# A helical minibinder against a plant autophagy-related protein

The starting design is a 74-residue minibinder that lays its second helix across an autophagy-related protein from Pentapetalae. All structures and outcomes here are computed predictions, and real binding may differ.

Target: MAKSSFKLEHPLERRLAESARIREKYPDRIPVIVEKAEKTDVPDIDKKKYLVPADLSVGQFVYVVRKRIKLSAEKAIFVFVKNTLPPTGALMSAIYEENKDEDGFLYMTYSGENTFGWSF

Starting design: MSIRERIRELIREYVRDFRYYLSLARQLGRATSPETRERIMQDMEDVLLVMDSIDMVIIVLLAELAEEEAEEAQ

Predicted complex (target, then binder):
Amino acid sequence: MAKSSFKLEHPLERRLAESARIREKYPDRIPVIVEKAEKTDVPDIDKKKYLVPADLSVGQFVYVVRKRIKLSAEKAIFVFVKNTLPPTGALMSAIYEENKDEDGFLYMTYSGENTFGWSF
Amino acid sequence: MSIRERIRELIREYVRDFRYYLSLARQLGRATSPETRERIMQDMEDVLLVMDSIDMVIIVLLAELAEEEAEEAQ
């Protein structure tokens, strides 16, 4: 499994300090790292690090990601947490509390194919 | 509060944060200590991230507004 490039570029101690600072300074925002899956043709996203309002739903955040990668309307995008598609109606705050990494960031991966949840 | 009023309020917040960002840029231009410069640059990065979070909500609200107006036109 390929490692997060954010994790490769930044030591754990720095990632931990950054997420802790962000959570203290902006308690109603969720620190999220969004990265593209390795085997997909969808466009790259400009930036990886996001502060996401805690009261956005997963579906709303996925809509924002679609707009930012400028994906054509007919193409699908799938956004995964720990190789699973999170429920679109869940709040980002709930996803964060259940799935945050040891470094305090929530890691999400996007793909044009549902390769993580499809087993054949 | 209407979707348009919520968007207006968020735009005002965005502009306030942008003005704060510009204030930090001016402070950075005057700062000489490496420690002070690093703190200011971190604060500037944080403000940009917060402005981005406001933009996310505006994007969602614009989509909702478009749906509401389409329904009213029927």
């Amino acid at each position: 499994m390929a490692k997060s490039s954010f994790k490769l570029e930044h030591p754990l101690e720095r990632r931990l300090a950054e997420s802790a600072r962000i959570r203290e300074k902006y308690p109603d925002r969720i620190p999220v790292i969004v990265e593209k899956a390795e085997k997909t043709d969808v466009p790259d996203i400009d930036k990886k690090k996001y502060l996401v309002p805690a009261d956005l739903s997963v579906g709303q955040f996925v809509y924002v990601v679609r707009k930012r990668i400028k994906l054509s309307a007919e193409k699908a995008i799938f956004v995964f947490v720990k190789n699973t598609l999170p429920p679109t109606g869940a709040l980002m705050s709930a996803i964060y509390e259940e799935n945050k990494d040891e470094d305090g960031f929530l890691y999400m991966t996007y793909s044009g194919e549902n390769t993580f949840g499809w087993s054949f | 509060m209407s979707i348009r009023e919520r968007i207006r309020e968020l735009i005002r917040e965005y502009v306030r944060d942008f003005r704060y960002y510009l204030s930090l840029a001016r402070q950075l231009g005057r700062a000489t200590s490496p420690e002070t410069r690093e703190r200011i640059m971190q604060d500037m990065e944080d403000v940009l991230l917060v402005m981005d979070s406001i933009d996310m909500v505006i994007i969602v609200l614009l989509a909702e507004l478009a749906e509401e107006e389409a329904e009213e036109a029927q």

At one end of the interface, binder Asp43, Glu45 and Asp46 form salt bridges with a basic patch of target Arg21, Lys25 and Lys49. Midway, binder Leu49 and Ser53 lie against target Leu51, while binder Asp52 and Asp55 pair with target Arg68. Further along, binder Met56 and Ile59 cover a hydrophobic surface around target Val64. Substitutions always refer to the binder.

## Gln42Glu, Ser53Asp and Val57Ile

Binder Gln42 touches target Arg21, Ser53 hydrogen-bonds to target Arg29, and Val57 rests on target Pro53. The mutant's predicted affinity trails that of the starting design. Glu42 and Asp53 pair with target Arg21 and Lys47, and Ile57 reaches target Leu56, but the binder shifts and its Met56 loses some packing, which may outweigh those gains.

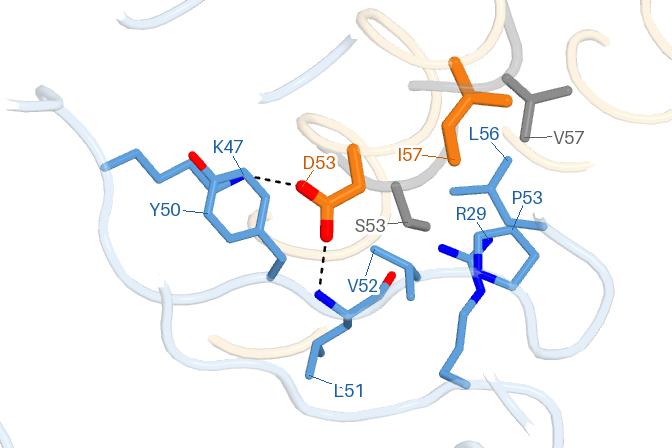
Ser53Asp and Val57Ile near target Arg29, Lys47 and Pro53, with old side chains gray, new ones orange and target residues blue. Throughout, dashed lines are the polar contacts of just the one model drawn; the text counts only contacts that most of the models share.

## Leu49Ile, Ser53Leu and Met56Ser

Binder Leu49 and Ser53 touch target Leu51, and Met56 contacts target Tyr50, Val52, Phe61 and Val64. With these substitutions, the modelled hold loosens. Ile49 and Leu53 both reach target Tyr50, while Ser56 bonds to target Arg68 but keeps only Val64 of its hydrophobic partners. That lost packing is one possible cause.

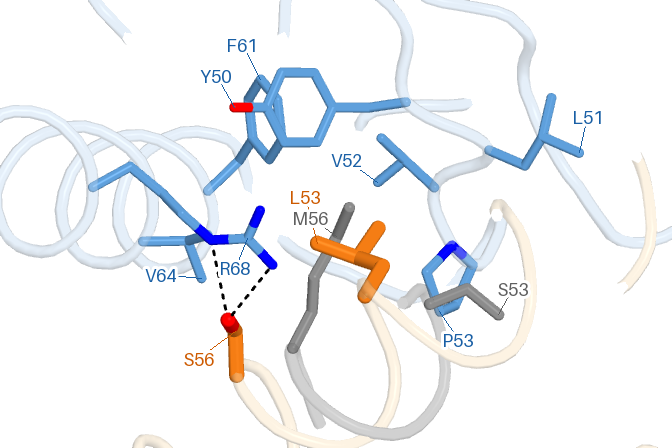
Ser53Leu and Met56Ser beside target Tyr50, Phe61, Val64 and Arg68.

## Val57Arg

Binder Val57 touches only target Pro53. Arginine here is predicted to make a better binder than the starting design, and is carried forward. It keeps the proline contact and adds a salt bridge to target Asp55, probably because its long stem can pack while its charged tip reaches the acid.

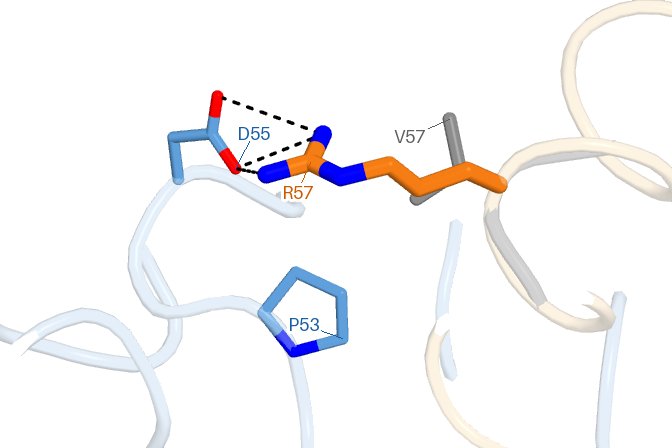
Val57Arg with target Pro53 and Asp55.

## Val50Arg

Binder Val50 rests against target Tyr26. The computed affinity with arginine falls below that of the best design so far. The tyrosine contact survives, but binder Arg57 now lies close to target Arg29. More positive charge may be unwelcome on this already basic surface.

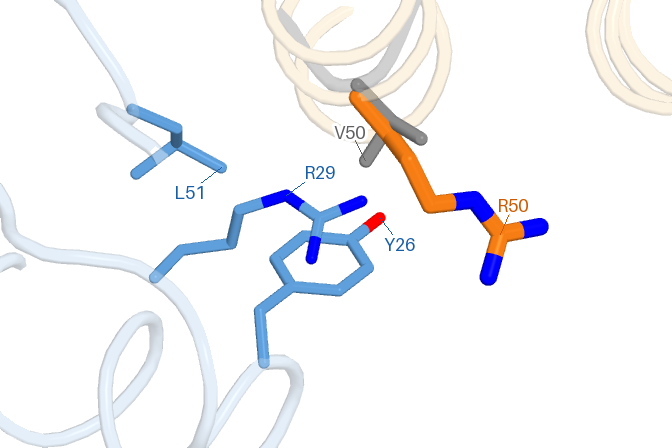
Val50Arg among target Tyr26, Arg29 and Leu51.

## Gln42Glu

Binder Gln42 leans on target Arg21. With Gln42Glu alone, the predicted hold is essentially unchanged, and glutamine stays. Glutamate adds a salt bridge to that arginine, but competition from water may leave the pair worth little.

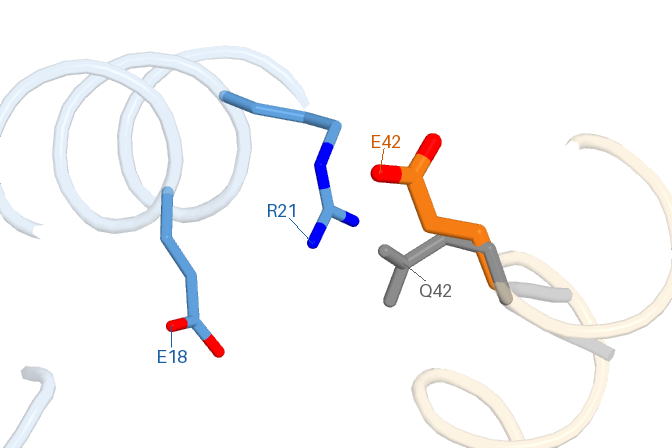
Gln42Glu near target Glu18 and Arg21.

## Ile59Val

Binder Ile59 contacts target Tyr63 and Val64. The valine mutant is expected to bind on par with the best design so far, and is not adopted. It touches only the tyrosine, suggesting that the second contact adds little.

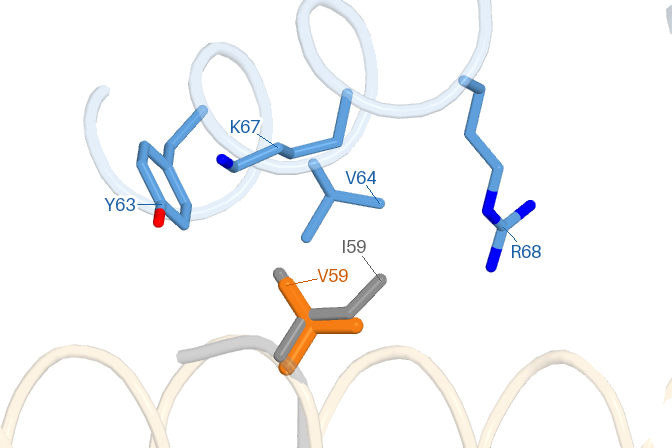
Ile59Val beside target Tyr63 and Val64.

## Glu64Met

Binder Glu64 only grazes target Gln60. The predicted affinity with methionine about equals that of the best design so far, so glutamate remains. Met64 finds no lasting partner, as suits a position at the edge of the interface.

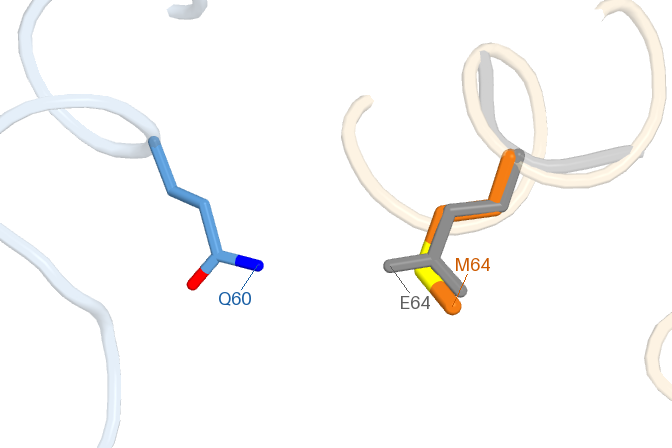
Glu64Met with target Gln60.

## Gln42Asn, Ser53Phe and Arg57Tyr

Binder Gln42 touches target Arg21, Ser53 bonds to target Arg29 and the Leu51 backbone, and Arg57 pairs with target Asp55. The modelled hold stays about the same, and the mutant is set aside. Asn42 keeps its contact, Phe53 reaches the hydrophobic patch around target Phe61, and Tyr57 hydrogen-bonds to target Asp55. New packing may offset lost polar contacts, though several salt bridges elsewhere also change.

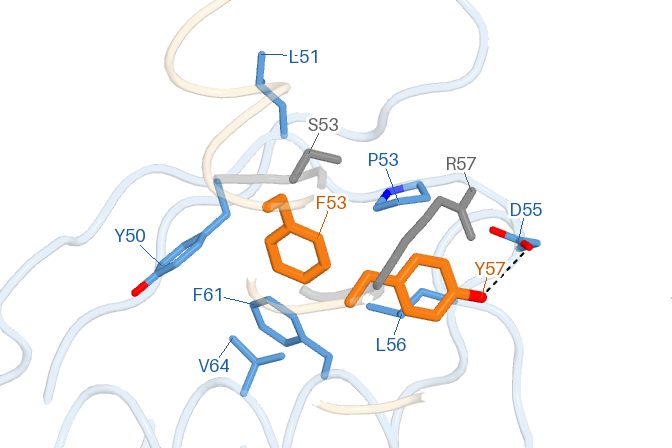
Ser53Phe and Arg57Tyr near target Tyr50, Pro53, Asp55 and Phe61.

## Gln42Glu, Met56Ile and Ile59Thr

Binder Gln42 meets target Arg21, Met56 reaches toward target Phe61, and Ile59 lies on target Tyr63 and Val64. This mutant is predicted to bind better than the best design so far, and all three substitutions are carried forward.

Glu42 pairs with target Arg21, Ile56 sits against target Pro53 and Val64, and Thr59 keeps both neighbours. Binder Val60 also gains target Leu56. Gln42Glu was neutral alone, so a better fit around binder positions 56 and 59 is plausible, but no single substitution can be credited.

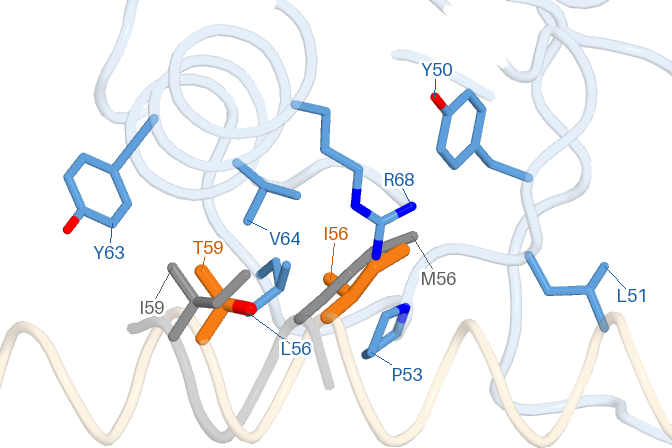
Met56Ile and Ile59Thr with target Pro53, Leu56, Tyr63 and Val64.

## Ser53Leu, Asp55Gln and Val60Tyr

Binder Ser53 bonds to target Arg29, binder Asp55 pairs with target Arg68, and Val60 touches target Leu56 and Gln60. The predicted affinity falls far behind that of the best design so far. The mutant cannot be placed reliably on the target, so there are no contacts to explain the drop.

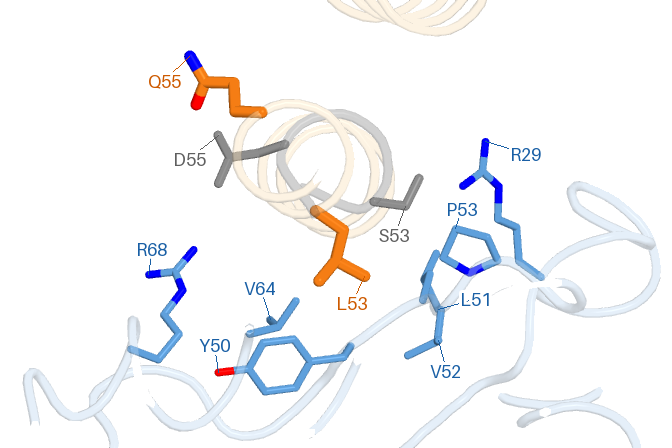
Ser53Leu and Asp55Gln with target Arg29, Leu51 and Arg68.

## Glu45Phe, Leu49Ile and Ala63Tyr

Binder Glu45 pairs with target Lys49 while lying near the like-charged Glu18. Binder Leu49 touches target Lys49 and Leu51, and Ala63 meets target Tyr63. With these substitutions, the computed hold weakens. Binder positions 49 and 63 keep their partners, but Phe45 has no stable contact, so the lost salt bridge may contribute.

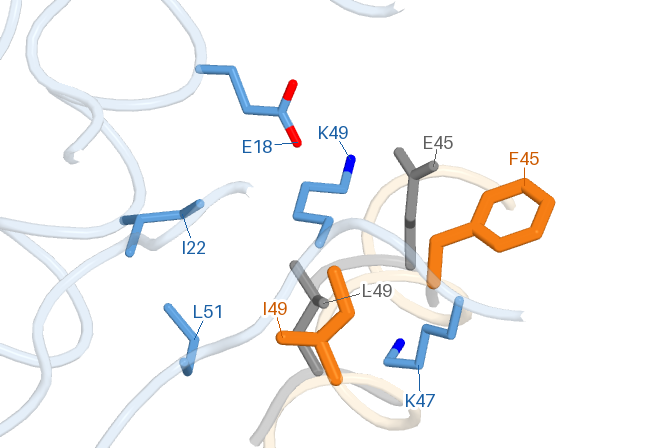
Leu49Ile and Glu45Phe near target Glu18, Lys49 and Leu51.

## Leu49His, Val50Leu and Ala63Thr

Binder Leu49, Val50 and Ala63 rest on target Leu51, Tyr26 and Tyr63, respectively. The mutant is expected to be a poorer binder than the best design so far. Those contacts all persist, and His49 adds a hydrogen bond to target Lys47, so the contacts do not explain the result.

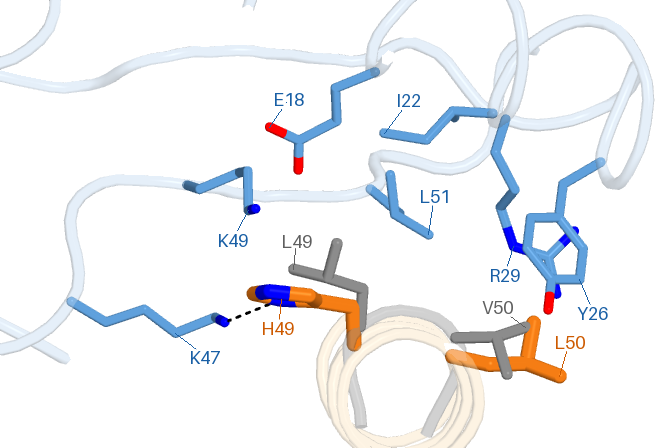
Leu49His and Val50Leu among target Tyr26, Lys47 and Leu51.

## Asp52Trp

Binder Asp52 touches target Lys47 and pairs with target Arg68. The predicted affinity with tryptophan trails that of the best design so far. The ring lies against both residues without a salt bridge, and its bulk may be awkward between two charged side chains that favor water.

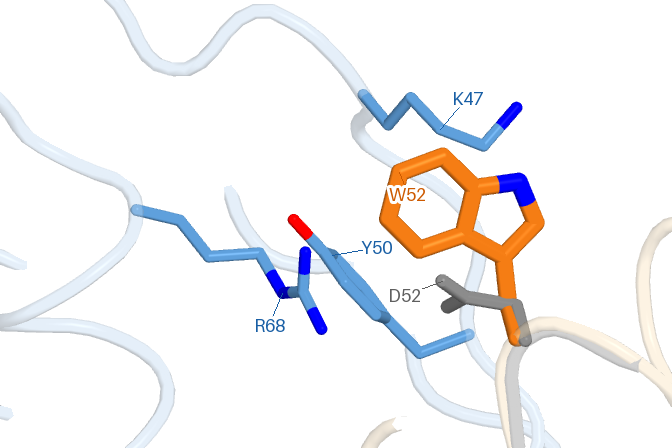
Asp52Trp with target Lys47, Tyr50 and Arg68.

## Ser53Ala

Binder Ser53 hydrogen-bonds to target Arg29 and touches target Leu51. With alanine, the modelled hold loosens. The leucine contact remains but the bond is gone, suggesting that losing the hydroxyl is costly when no new packing replaces it.

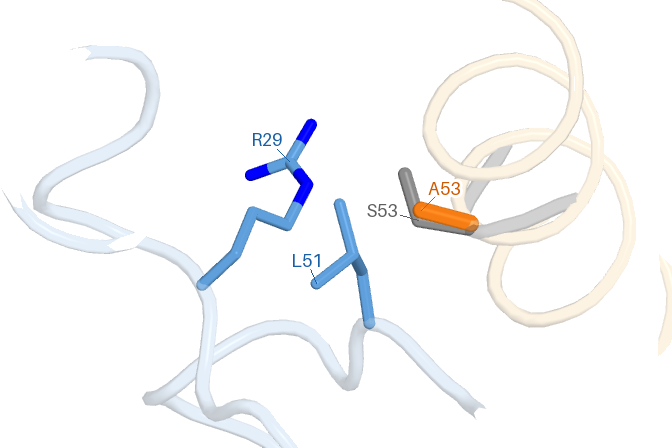
Ser53Ala beside target Arg29 and Leu51.

## Asp55Asn

Binder Asp55 forms a salt bridge with target Arg68. Asparagine is predicted to leave binding on par with the best design so far, and is not kept. It only brushes the arginine, so this bridge appears dispensable, perhaps because binder Asp52 is also available.

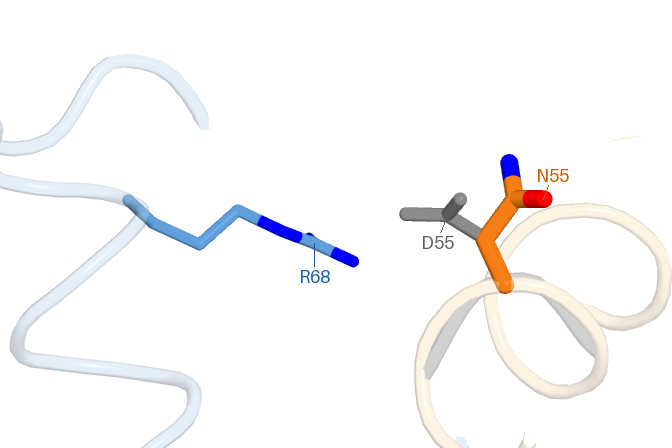
Asp55Asn with target Arg68.

## Asp52Val, Ile56Val and Glu64Arg

Binder Asp52 pairs with target Arg68, Ile56 touches target Pro53 and Val64, and Glu64 now hydrogen-bonds to target Gln60. The computed affinity is far below that of the best design so far. Val52 lies against target Lys47 and Tyr50 with no salt bridge, Val56 loses the proline, and Arg64 has no lasting partner. These losses may add up, but their shares are unknown.

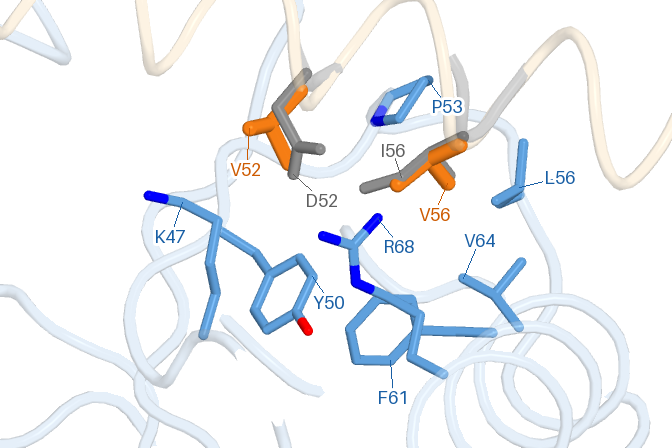
Ile56Val and Asp52Val near target Lys47, Pro53, Val64 and Arg68.

## Asp52Gly

Binder Asp52 sits between target Lys47 and Arg68. With glycine, the predicted hold is about the same, and aspartate stays. Gly52 hardly reaches the arginine, and binder Glu45 loses its bridge to target Lys49. Neither bridge seems essential, which points to bulk as the likelier problem with tryptophan.

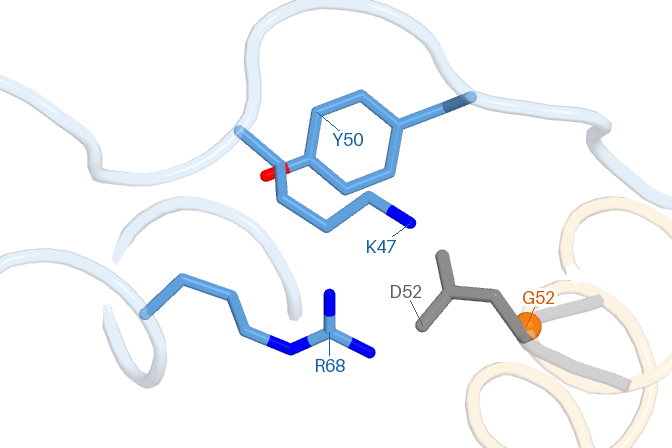
Asp52Gly with target Lys47, Tyr50 and Arg68.

## Gln42Glu, Met56Ile, Val57Arg and Ile59Thr together

The best design overall carries these four substitutions. It has a confidently modelled interface and is predicted to bind better than the starting design.

Final design: MSIRERIRELIREYVRDFRYYLSLARQLGRATSPETRERIMEDMEDVLLVMDSIDIRITVLLAELAEEEAEEAQ

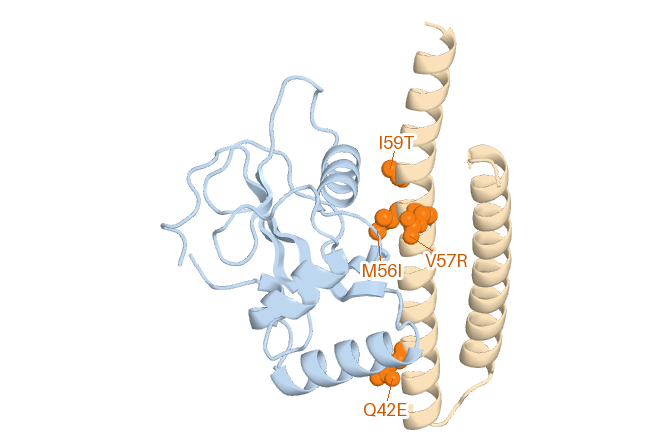
The final complex, with the target pale blue, the binder pale orange and the substituted side chains as orange spheres.

The predictions favor a helix with acidic residues facing target Arg21, Lys25 and Arg68, and medium-sized hydrophobic side chains at binder positions 49, 50, 56 and 60. The clearest single gain is binder Arg57, spanning target Pro53 and Asp55. Binder Ile56 and Thr59 are favored as a set with Glu42. At binder position 53, serine's hydrogen bond appears useful, and phenylalanine kept pace only alongside other substitutions.

Binder positions 42, 55, 59 and 64 each tolerate the single substitution tried there, and an extra salt bridge does not guarantee stronger predicted binding. The predictions argue against arginine at 50, tryptophan at 52 and alanine at 53. Replacing Leu49 or shrinking position 56 to serine or valine also looks risky, though that evidence comes only from combined substitutions.